Substitution trials on an antibody Fv against FliW

The target was the flagellar assembly factor FliW from Campylobacter concisus.

Target sequence: MIFSVKSPILGFEHIKTMELIELDKFFVKLASKDDETSFTMINPFALRSYEFDIPSYYEELMDIKESSQLRIYNIIVVALPLEKSTVNFVAPIVCNMDNMTLSQVVLDVTKYPQYGQAEMIENFIQK

Starting Fv (heavy chain H:, light chain L:, each numbered sequentially): VH: QITLKESGPTLVKPTQTLTLTCTFSGFPLAEFFIDDSWIRQPPGKALEWLASIDLQSFKYNNPSLKSRLTVTKDTSKNQVVLTMTNMDPVDTATYYCAREILGLFGLDYDFVWGQGTLVTVSS VL: DIQMTQSPSSLSTSVGDRVTITCRASQGINKNLAWYQQKPGKAPKLLIYAASNLQSGVASRFSGSGSGTDFTFTISSLQPEDVATYFCQQYLLYPLTFGQGTKLEIK

This is the structural model for those sequences.
């Protein structure tokens, strides 16, 4: 699935087109079409209760409506073993599946003090 | 602990729309990938996945049936509803609802089935 | 889409015999494979998940192995109550796909 970037991933502002590749039901790869950059991302809803308001700036950029089908993923820093990988919950990737646009949405950390930028996956595994 | 039960008509005429409701009980499982799925089995034939809806309410449909299928979720009623249009005798099958429960890394897995309901499509 | 090819389609053997059923995925699925038992008029029963892990309450004569594309299901010593149809299923990606089944009978 190929997306147009409307608000860039921080530090990668040159990337305008990205391909989302599903690896399994938890992990996806987000690969740049403009260079060799790629990100591994995780489905946050499999890890924790995860909700936030999308700021109107991003909603306007991506033409998000109440009926919009959205997918939300979080970039990880991959570690070995994989459960030591860290998740950035403060800057979700929001995909609008209706028009194939995406943005990195940077959350106000004072509004969401429960979300960290580098939380280990193993902290969310039960048993 | 999680239970699912299918409800809806057992006899449908050709061209009519089938509506099946799955009612579930039990607690939502945090920290798992969860979907609610519809699967059918024609008499003496293989299982065929129809549709799923996940915790983000994202919908997945069997590509061969996509134009005929609608799956919706009503969390206030603990229900998932399948609608299938333009029923034909070849659609005669036992229809199951199920909950897929998948732990991280694919190492924990369960697939909790309803008892199934036979839907006969006949004039 | 990930297609599952199951072999054999039917099998007739004796009580106490070893039973082997195979599944092949059309692409790599790591260990995202389940095996089900289904008796007439009943919903499928999950026996094995993650290719080799026995579901709680499942008899130890059932086992599974494999990774990637090639998977094997084994009943070490067939019992009369094991007469059923057996299915593999991949759960890596949608669409969820099932093997066509193996009907197991006793001679």
């Amino acid at each position: 699935m190929i997306f147009s970037v409307k608000s860039p991933i921080l530090g990668f502002e040159h990337i305008k087109t990205m391909e989302l590749i599903e690896l399994d039901k938890f992990f996806v790869k987000l690969a740049s079409k403009d260079d060799e950059t790629s990100f591994t991302m995780i489905n946050p809803f499999a890890l924790r209760s995860y909700e936030f308001d999308i700021p109107s700036y991003y909603e306007e950029l991506m033409d998000i409506k109440e009926s919009s089908q959205l997918r939300i993923y979080n970039i990880i820093v991959v570690a070995l073993p994989l459960e030591k990988s860290t998740v950035n919950f403060v800057a979700p990737i929001v995909c609008n599946m209706d028009n194939m646009t995406l943005s990195q949405v940077v959350l106000d950390v004072t509004k969401y003090p429960q979300y960290g930028q580098a939380e280990m996956i193993e902290n969310f595994i039960q048993k | 602990q999680i239970t699912l039960k299918e409800s809806g008509p057992t006899l449908v005429k050709p061209t009519q729309t089938l509506t099946l409701t799955c009612t579930f009980s039990g607690f939502p499982l945090a920290e798992f990938f969860i979907d609610d799925s519809w699967i059918r089995q024609p008499p003496g034939k293989a299982l065929e996945w129809l549709a799923s809806i996940d915790l983000q309410s994202f919908k997945y449909n069997n590509p061969s049936l996509k134009s005929r299928l609608t799956v919706t979720k009503d969390t206030s009623k603990n229900q998932v509803v399948l609608t299938m249009t333009n029923m034909d005798p070849v659609d005669t099958a036992t229809y199951y609802c199920a909950r897929e429960i998948l732990g991280l890394f694919g190492l924990d897995y369960d697939f909790v089935w309803g008892q199934g309901t036979l839907v006969t499509v006949s004039s | 889409d990930i297609q599952m090819t199951q072999s054999p389609s039917s099998l007739s053997t004796s009580v106490g015999d070893r039973v082997t059923i195979t599944c092949r995925a059309s692409q790599g699925i790591n260990k995202n494979l389940a095996w089900y038992q289904q008796k007439p008029g009943k919903a499928p029963k999950l026996l094995i998940y993650a290719a080799s892990n026995l579901q709680s309450g499942v008899a130890s004569r059932f086992s599974g192995s494999g990774s990637g594309t090639d998977f094997t299901f084994t009943i070490s010593s067939l019992q009369p109550e094991d007469v059923a149809t057996y299915f593999c299923q991949q759960y890596l990606l949608y669409p969820l796909t099932f093997g066509q089944g193996t009907k197991l009978e006793i001679k």

All structures and outcomes were computed, so statements about binding describe predicted interface quality, untested by experiment.

1. Computed for H:p.Leu29Ser + H:p.Ala30Gly + L:p.Tyr94Asn: essentially unaltered binding to the target. Neither residue at H:29 made a lasting contact, and H:Gly30 only grazed target Gln126. L:Asn94 gave up most of the tyrosine's packing on target Lys25, and the hydrogen bonds from H:Tyr60 to target Arg71 and from the L:Tyr91 backbone to Lys25 disappeared. New contacts from H:Glu31 to target Leu47, Arg48 and Ser49 may have compensated. The start remained the incumbent.

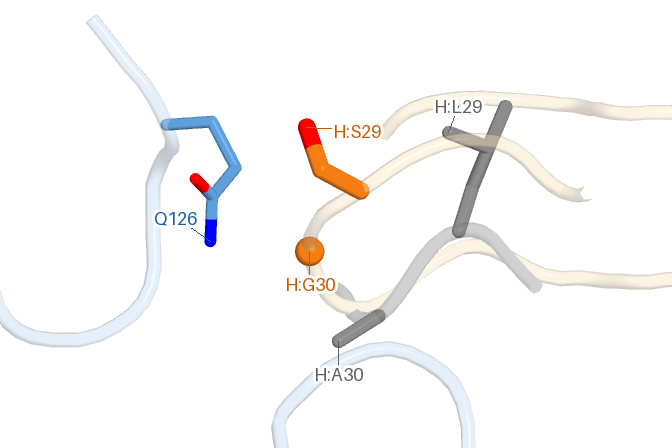
H:p.Ala30Gly and H:p.Leu29Ser with target Gln126, showing old side chains in gray, new ones in orange and target residues in blue. Only one of the repeated predictions is pictured each time, with dashes for its possible hydrogen bonds; a bond that most other predictions lack is treated as absent in the text.

2. The modelled interface after H:p.Phe33Asn + L:p.Leu93Ser + L:p.Tyr94Asp was plausibly less stable. In CDR-H1, H:Phe33 had rested against target Lys25 and Phe26, whereas the asparagine made a backbone hydrogen bond with target Phe45. L:Ser93 kept little of the leucine's contact with target Glu22. L:Asp94 and H:Asp35 formed salt bridges with Lys25, but these apparently did not repay the lost packing and the missing L:Tyr91 hydrogen bond. The set was dropped.

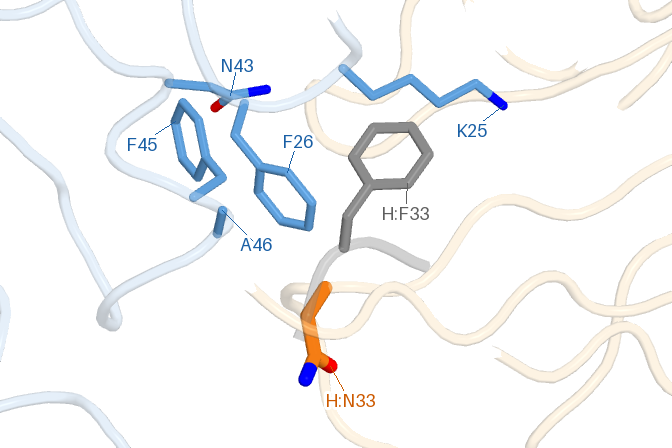
H:p.Phe33Asn with target Lys25, Phe26, Asn43, Phe45 and Ala46.

3. Once H:p.Gln56Ala + H:p.Phe58Gln + H:p.Gly103Thr was made, the predicted interaction was preserved at about the incumbent's level. In CDR-H2, H:Ala56 still lay against target Phe45 but lost the glutamine's hydrogen bond to target Arg71. H:Gln58 kept contact with Arg71, exchanged target Met97 for Phe45 and bonded to the backbone of target Ile72, which suggested an even trade. H:Thr103, like the glycine, merely brushed target Phe26. The incumbent stood.

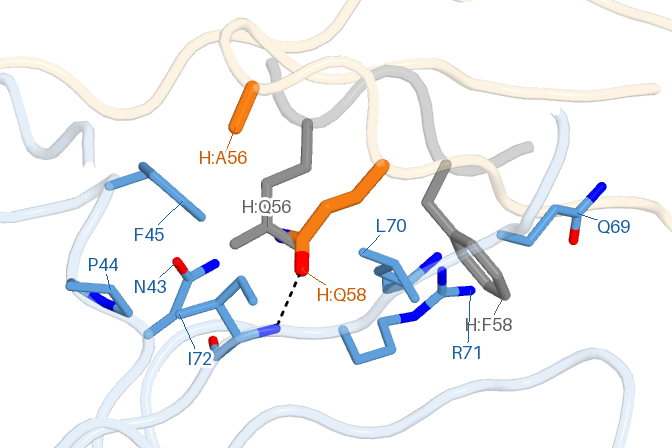
H:p.Phe58Gln and H:p.Gln56Ala with target residues including Phe45, Arg71 and Ile72.

4. After H:p.Phe33Asn alone, the predicted affinity for the target was lower. The small amide still reached target Phe26 but no longer lay against target Lys25, and the L:Tyr91 backbone lost its hydrogen bond to that lysine. In the starting background, the ring was probably useful as cover for the lysine's hydrocarbon stem. The start was retained.

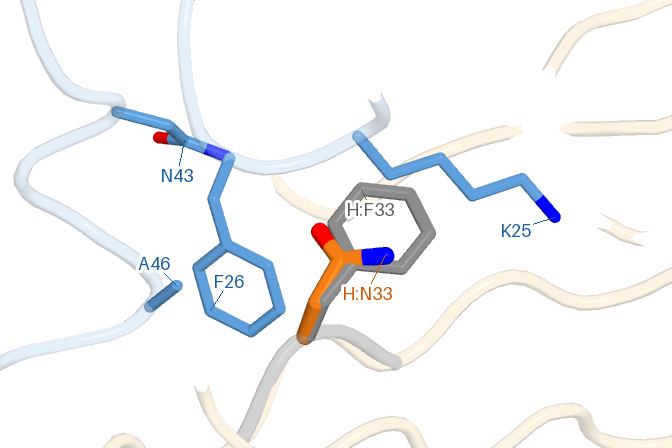
H:p.Phe33Asn with target Lys25, Phe26, Asn43 and Ala46.

5. As I read the prediction, H:p.Glu31Pro + H:p.Ser57Asn + L:p.Tyr94Asn was a slight gain for binding. H:Pro31 kept the glutamate's contact with target Gln126 and added target Phe124, a helix residue whose aromatic side chain suits proline's nonpolar ring. H:Asn57 hardly met target Gln69, although H:Phe58 now packed there and the H:Lys59 backbone bonded to it. L:Asn94 again made only faint contact with target Lys25, and the L:Tyr91 hydrogen bond went. No single substitution could be credited, and all three entered the new incumbent.

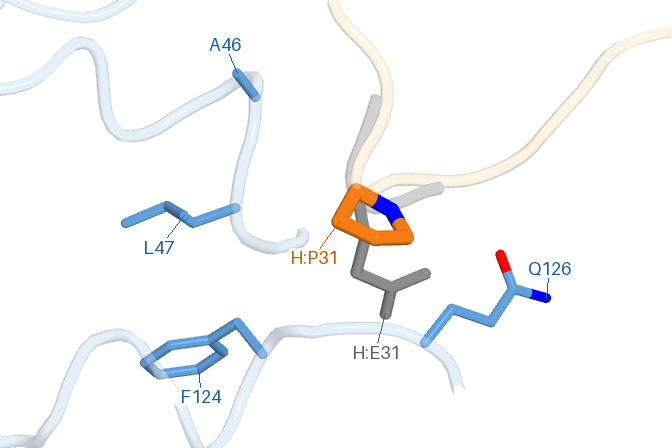
H:p.Glu31Pro with target Ala46, Leu47, Phe124 and Gln126.

6. When the binder took on H:p.Phe33Asn + L:p.Lys31Asn, the computed result was an improvement in binding. As in trial 4, H:Asn33 kept target Phe26 and released target Lys25. Here, however, H:Asp35 formed a salt bridge with the lysine, H:Pro31 reached target Leu47, and H:Leu55 settled on target Ala46. Position L:31 had no stable contact before or after. The contrast with trial 4 could have come from the altered background, the removal of a light-chain positive charge, or both. This variant became the incumbent.

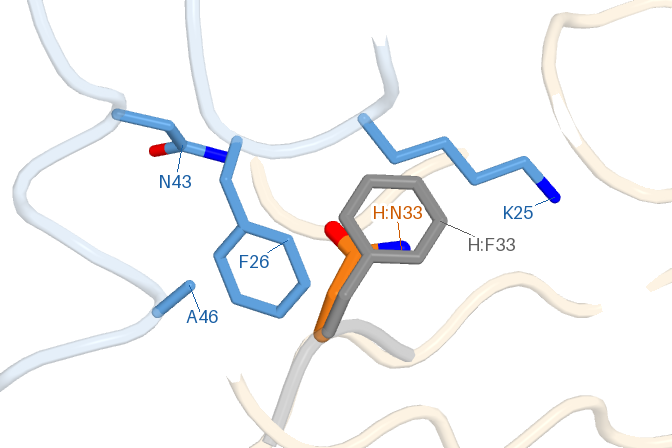
H:p.Phe33Asn beside target Lys25, Phe26, Asn43 and Ala46.

7. Computed for H:p.Glu100Gln + H:p.Phe105Met: about the same binding to the target. In CDR-H3, H:Gln100 replaced a salt bridge to target Lys25 with a hydrogen bond. H:Met105 held target Leu82 and Glu83 but lost the ring's contacts with target Phe27, Ile121 and Ile125. The shortfall may have been offset as H:Leu104 reached Ile121 and H:Ala30 engaged target Arg48 and Gln126. Neither substitution was kept.

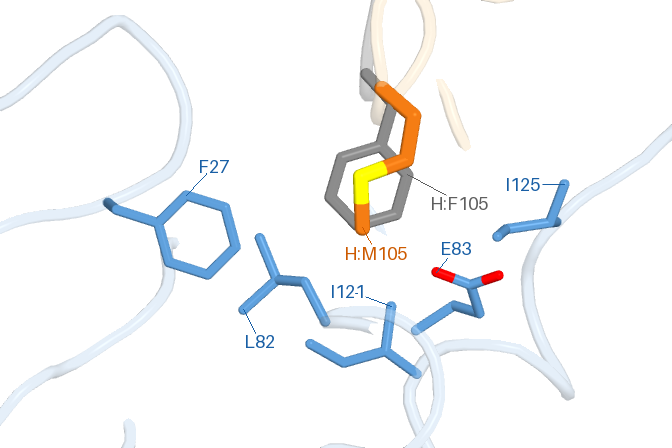
H:p.Phe105Met with target Phe27, Leu82, Glu83, Ile121 and Ile125.

8. The modelled interface after H:p.Ala30Gly + H:p.Asp35Glu was plausibly as stable as before. H:Glu35 maintained the salt bridge to target Lys25 despite its extra length, and H:30 stayed at the fringe of target Gln126. H:Asn33 gained a hydrogen bond to target Asn43, while packing on target Ala46 and Leu47 by H:Leu55 and H:Pro31 lapsed, as did the salt bridge from H:Asp54 to target Arg71. The incumbent was unchanged.

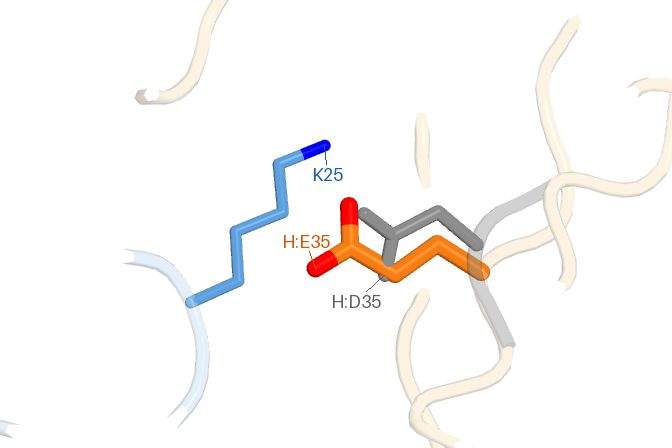
H:p.Asp35Glu with target Lys25.

9. Once H:p.Leu29Ser was made, the predicted interaction with the target was strengthened. Neither leucine nor serine held a steady contact with FliW, and the only addition was neighbouring H:Ala30 packing against target Arg48. The effect was therefore presumably indirect, perhaps a change in how CDR-H1 sat. It may also have depended on context, since the combination containing it in trial 1 had been neutral. H:Ser29 was carried into the new incumbent.

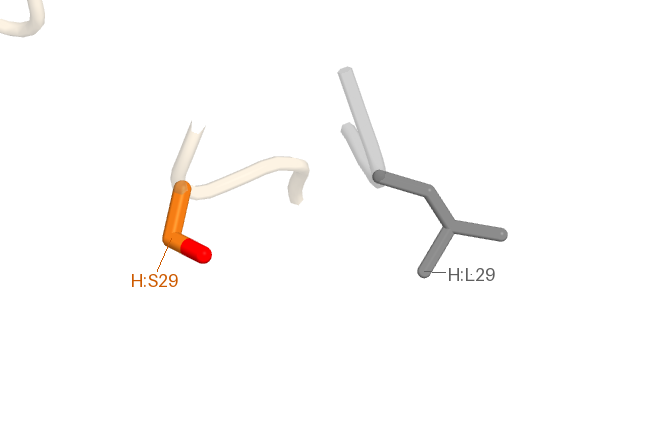
H:p.Leu29Ser, with the old binder laid onto the new pose and no target residue near enough to be drawn.

10. After H:p.Pro31Tyr + H:p.Phe105His, the expected affinity was lower. H:Tyr31 gained target Arg48 but left target Phe124, and adjacent H:Phe32 lost its backbone hydrogen bond with target Ala46. The more polar H:His105 bonded to target Glu83 and kept target Leu82, but abandoned target Phe27, Ile121 and Ile125. Methionine had shed the same hydrophobic contacts in trial 7 without a net cost, so the CDR-H1 disturbance may have mattered, though the substitutions were not separated. Both were discarded.

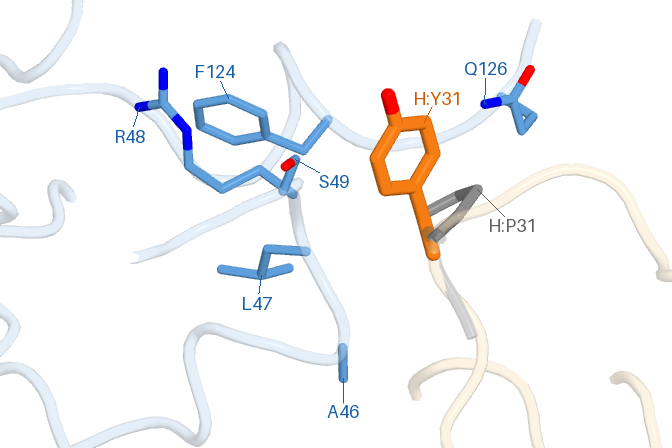
H:p.Pro31Tyr with target residues including Ala46, Leu47, Arg48, Phe124 and Gln126.

11. On my reading of the model, L:p.Leu92Ser + L:p.Leu93His was a loss for binding. These CDR-L3 leucines had both lain against target Asp24, with L:Leu93 also covering target Glu22, and neither replacement maintained any contact. H:Pro31 also shifted from target Phe124 and Gln126 to Ile125. Although this edge of FliW is acidic, nonpolar packing seemed to serve it better than these polar side chains did. The leucines stayed.

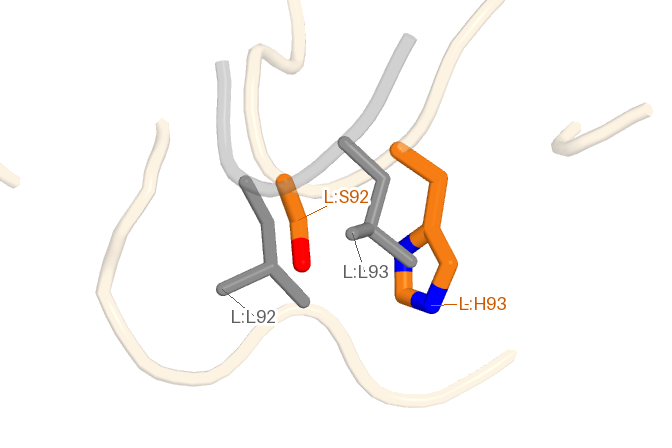
L:p.Leu93His and L:p.Leu92Ser, with the old binder laid onto the new pose and no target residue near enough to be drawn.

12. With H:p.Leu104Met in the binder, the predicted result was no appreciable change in binding. H:Leu104 had nestled against target Phe26, Phe27 and Ile125. Methionine kept the phenylalanines and exchanged Ile125 for target Ile42, Leu47 and Ile121, while contacts elsewhere with target Arg48, Arg71 and Gln126 were lost. This hydrophobic patch appeared to accept either side chain, and the incumbent kept leucine.

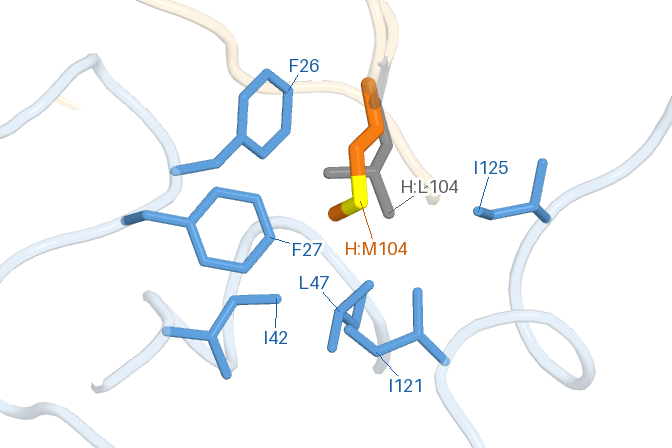
H:p.Leu104Met with target Phe26, Phe27, Ile42, Leu47, Ile121 and Ile125.

13. Computed for H:p.Phe32Asp + H:p.Gln56Arg: much weaker binding to the target. H:Asp32 lost the backbone hydrogen bond with target Ala46 and only skimmed target Phe45 and Gln126. H:Gln56 had bonded to target Asn43 and the backbone of target Ile72, whereas arginine bonded to target Tyr73 and brought its positive charge close to target Arg71. Charge repulsion and the loss of the backbone anchor were both likely contributors, in unknown proportion. The pair was rejected.

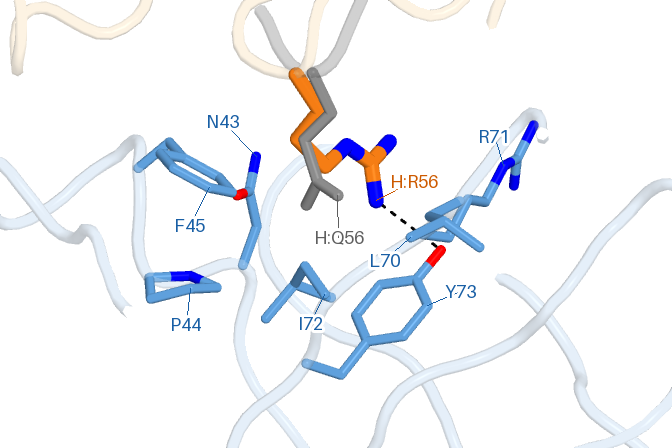
H:p.Gln56Arg with target residues including Asn43, Phe45, Arg71, Ile72 and Tyr73.

14. The predicted interface after H:p.Asp35Tyr was plausibly as stable as the incumbent's. Tyrosine packed against target Lys25 where aspartate had formed a salt bridge, and H:Asn33 gained a hydrogen bond to that lysine's backbone. H:Pro31 moved from target Gln126 to Ile125 and Lys127, and H:Asp54 lost its salt bridge to target Arg71. A charge at H:35 thus seemed replaceable by other contacts. Aspartate was retained.

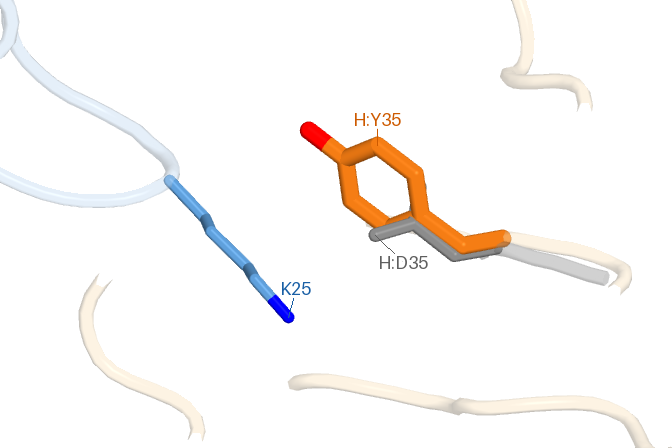
H:p.Asp35Tyr with target Lys25.

15. Once H:p.Ala30Leu + H:p.Phe58Gln was made, the computed interaction stayed much as in the incumbent. The larger H:Leu30 spread from target Arg48 onto the helical Ala46 and Leu47. H:Gln58 kept target Arg71 but lost the ring's packing on target Gln69 and Met97, and H:Tyr60 no longer bonded to Arg71. Gains in one loop may have balanced losses in the other. Neither substitution went forward.

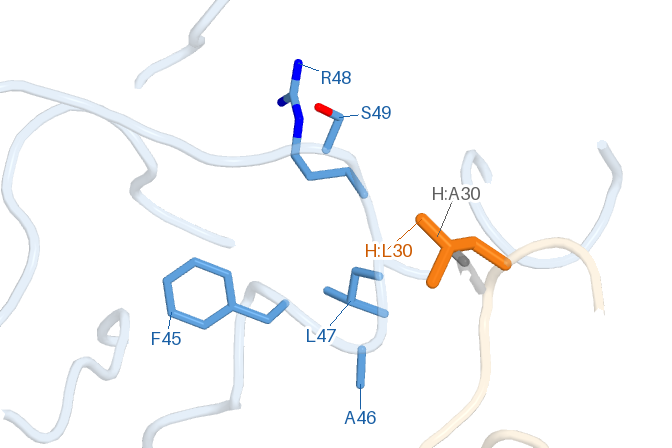
H:p.Ala30Leu with target Phe45, Ala46, Leu47, Arg48 and Ser49.

16. After H:p.Pro31Leu, the modelled affinity was lower. Leucine still met target Leu47 and Phe124 but not Gln126. As in trial 10, H:Ala30 left target Arg48 and H:Phe32 lost its backbone bond with target Ala46. Proline's restricted backbone may have suited this loop better than a bulky hydrophobic residue, although the bond had also formed with glutamate at H:31 in the start. The incumbent kept proline.

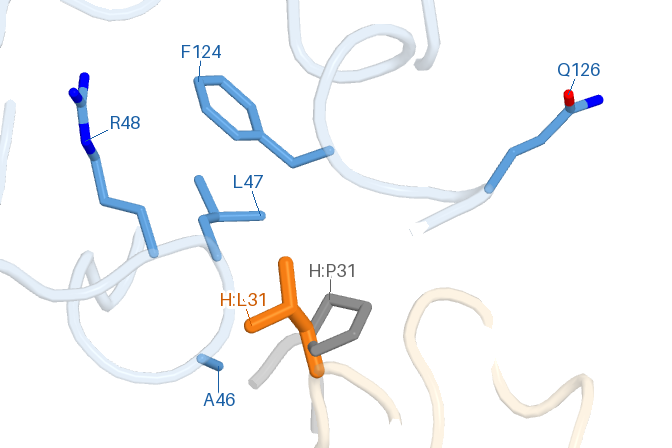
H:p.Pro31Leu with target Ala46, Leu47, Arg48, Phe124 and Gln126.

17. As I saw it, H:p.Phe58Tyr + L:p.Leu93Phe was a non-event for predicted binding. H:Tyr58 covered target Gln69, Arg71 and Met97 just as phenylalanine had. L:Phe93 retained target Glu22 and Asp24 and added target Leu23. Both replacements preserved the existing packing, which probably explained the tolerance. The incumbent stood.

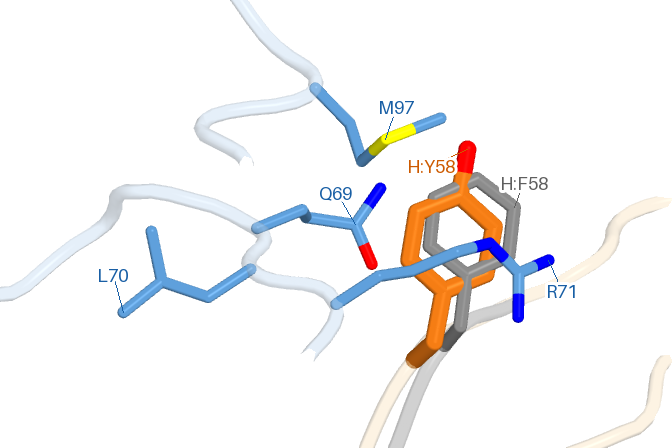
H:p.Phe58Tyr with target Gln69, Leu70, Arg71 and Met97.

The best design overall was the incumbent from trial 9, carrying H:p.Leu29Ser + H:p.Glu31Pro + H:p.Phe33Asn + H:p.Ser57Asn + L:p.Lys31Asn + L:p.Tyr94Asn. Its predicted binding was far better than the start's, and its interface was modelled with confidence.

Final Fv: VH: QITLKESGPTLVKPTQTLTLTCTFSGFPSAPFNIDDSWIRQPPGKALEWLASIDLQNFKYNNPSLKSRLTVTKDTSKNQVVLTMTNMDPVDTATYYCAREILGLFGLDYDFVWGQGTLVTVSS VL: DIQMTQSPSSLSTSVGDRVTITCRASQGINNNLAWYQQKPGKAPKLLIYAASNLQSGVASRFSGSGSGTDFTFTISSLQPEDVATYFCQQYLLNPLTFGQGTKLEIK

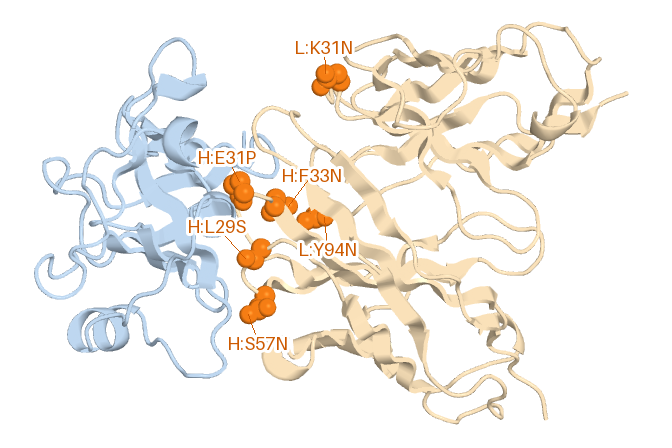
The whole final complex, with the target in pale blue, the binder in pale orange and side chains that differ from the start as orange spheres.

Against FliW, the predictions favored a CDR-H1 fitted to the target's Phe45 to Arg48 segment, with serine at H:29, proline at H:31 against target Leu47 and Phe124, and the H:Phe32 backbone bonded to target Ala46. Every variant that lost this bond fared worse. Asparagine at H:33 was favored only in a later background, together with L:Asn31, and was unfavorable alone in the start.

They also favored nonpolar or aromatic packing: leucine or methionine at H:104 on target Phe26 and Phe27, phenylalanine at H:105 near target Leu82 and Ile121, and leucines at L:92 and L:93 over target Glu22 and Asp24. Within combinations, H:Met105 and L:Phe93 were tolerated, as were tyrosine and glutamine in place of H:Phe58. Target Lys25 was paired with H:Asp35 and H:Glu100, though either charge could give way to packing or a hydrogen bond. Neutral H:Gln56 suited the surface around target Asn43 and Ile72.

The predictions argued against bulky replacements for H:Pro31, against serine and histidine together at L:92 and L:93, and most strongly against aspartate at H:32 combined with a positive charge at H:56 beside target Arg71.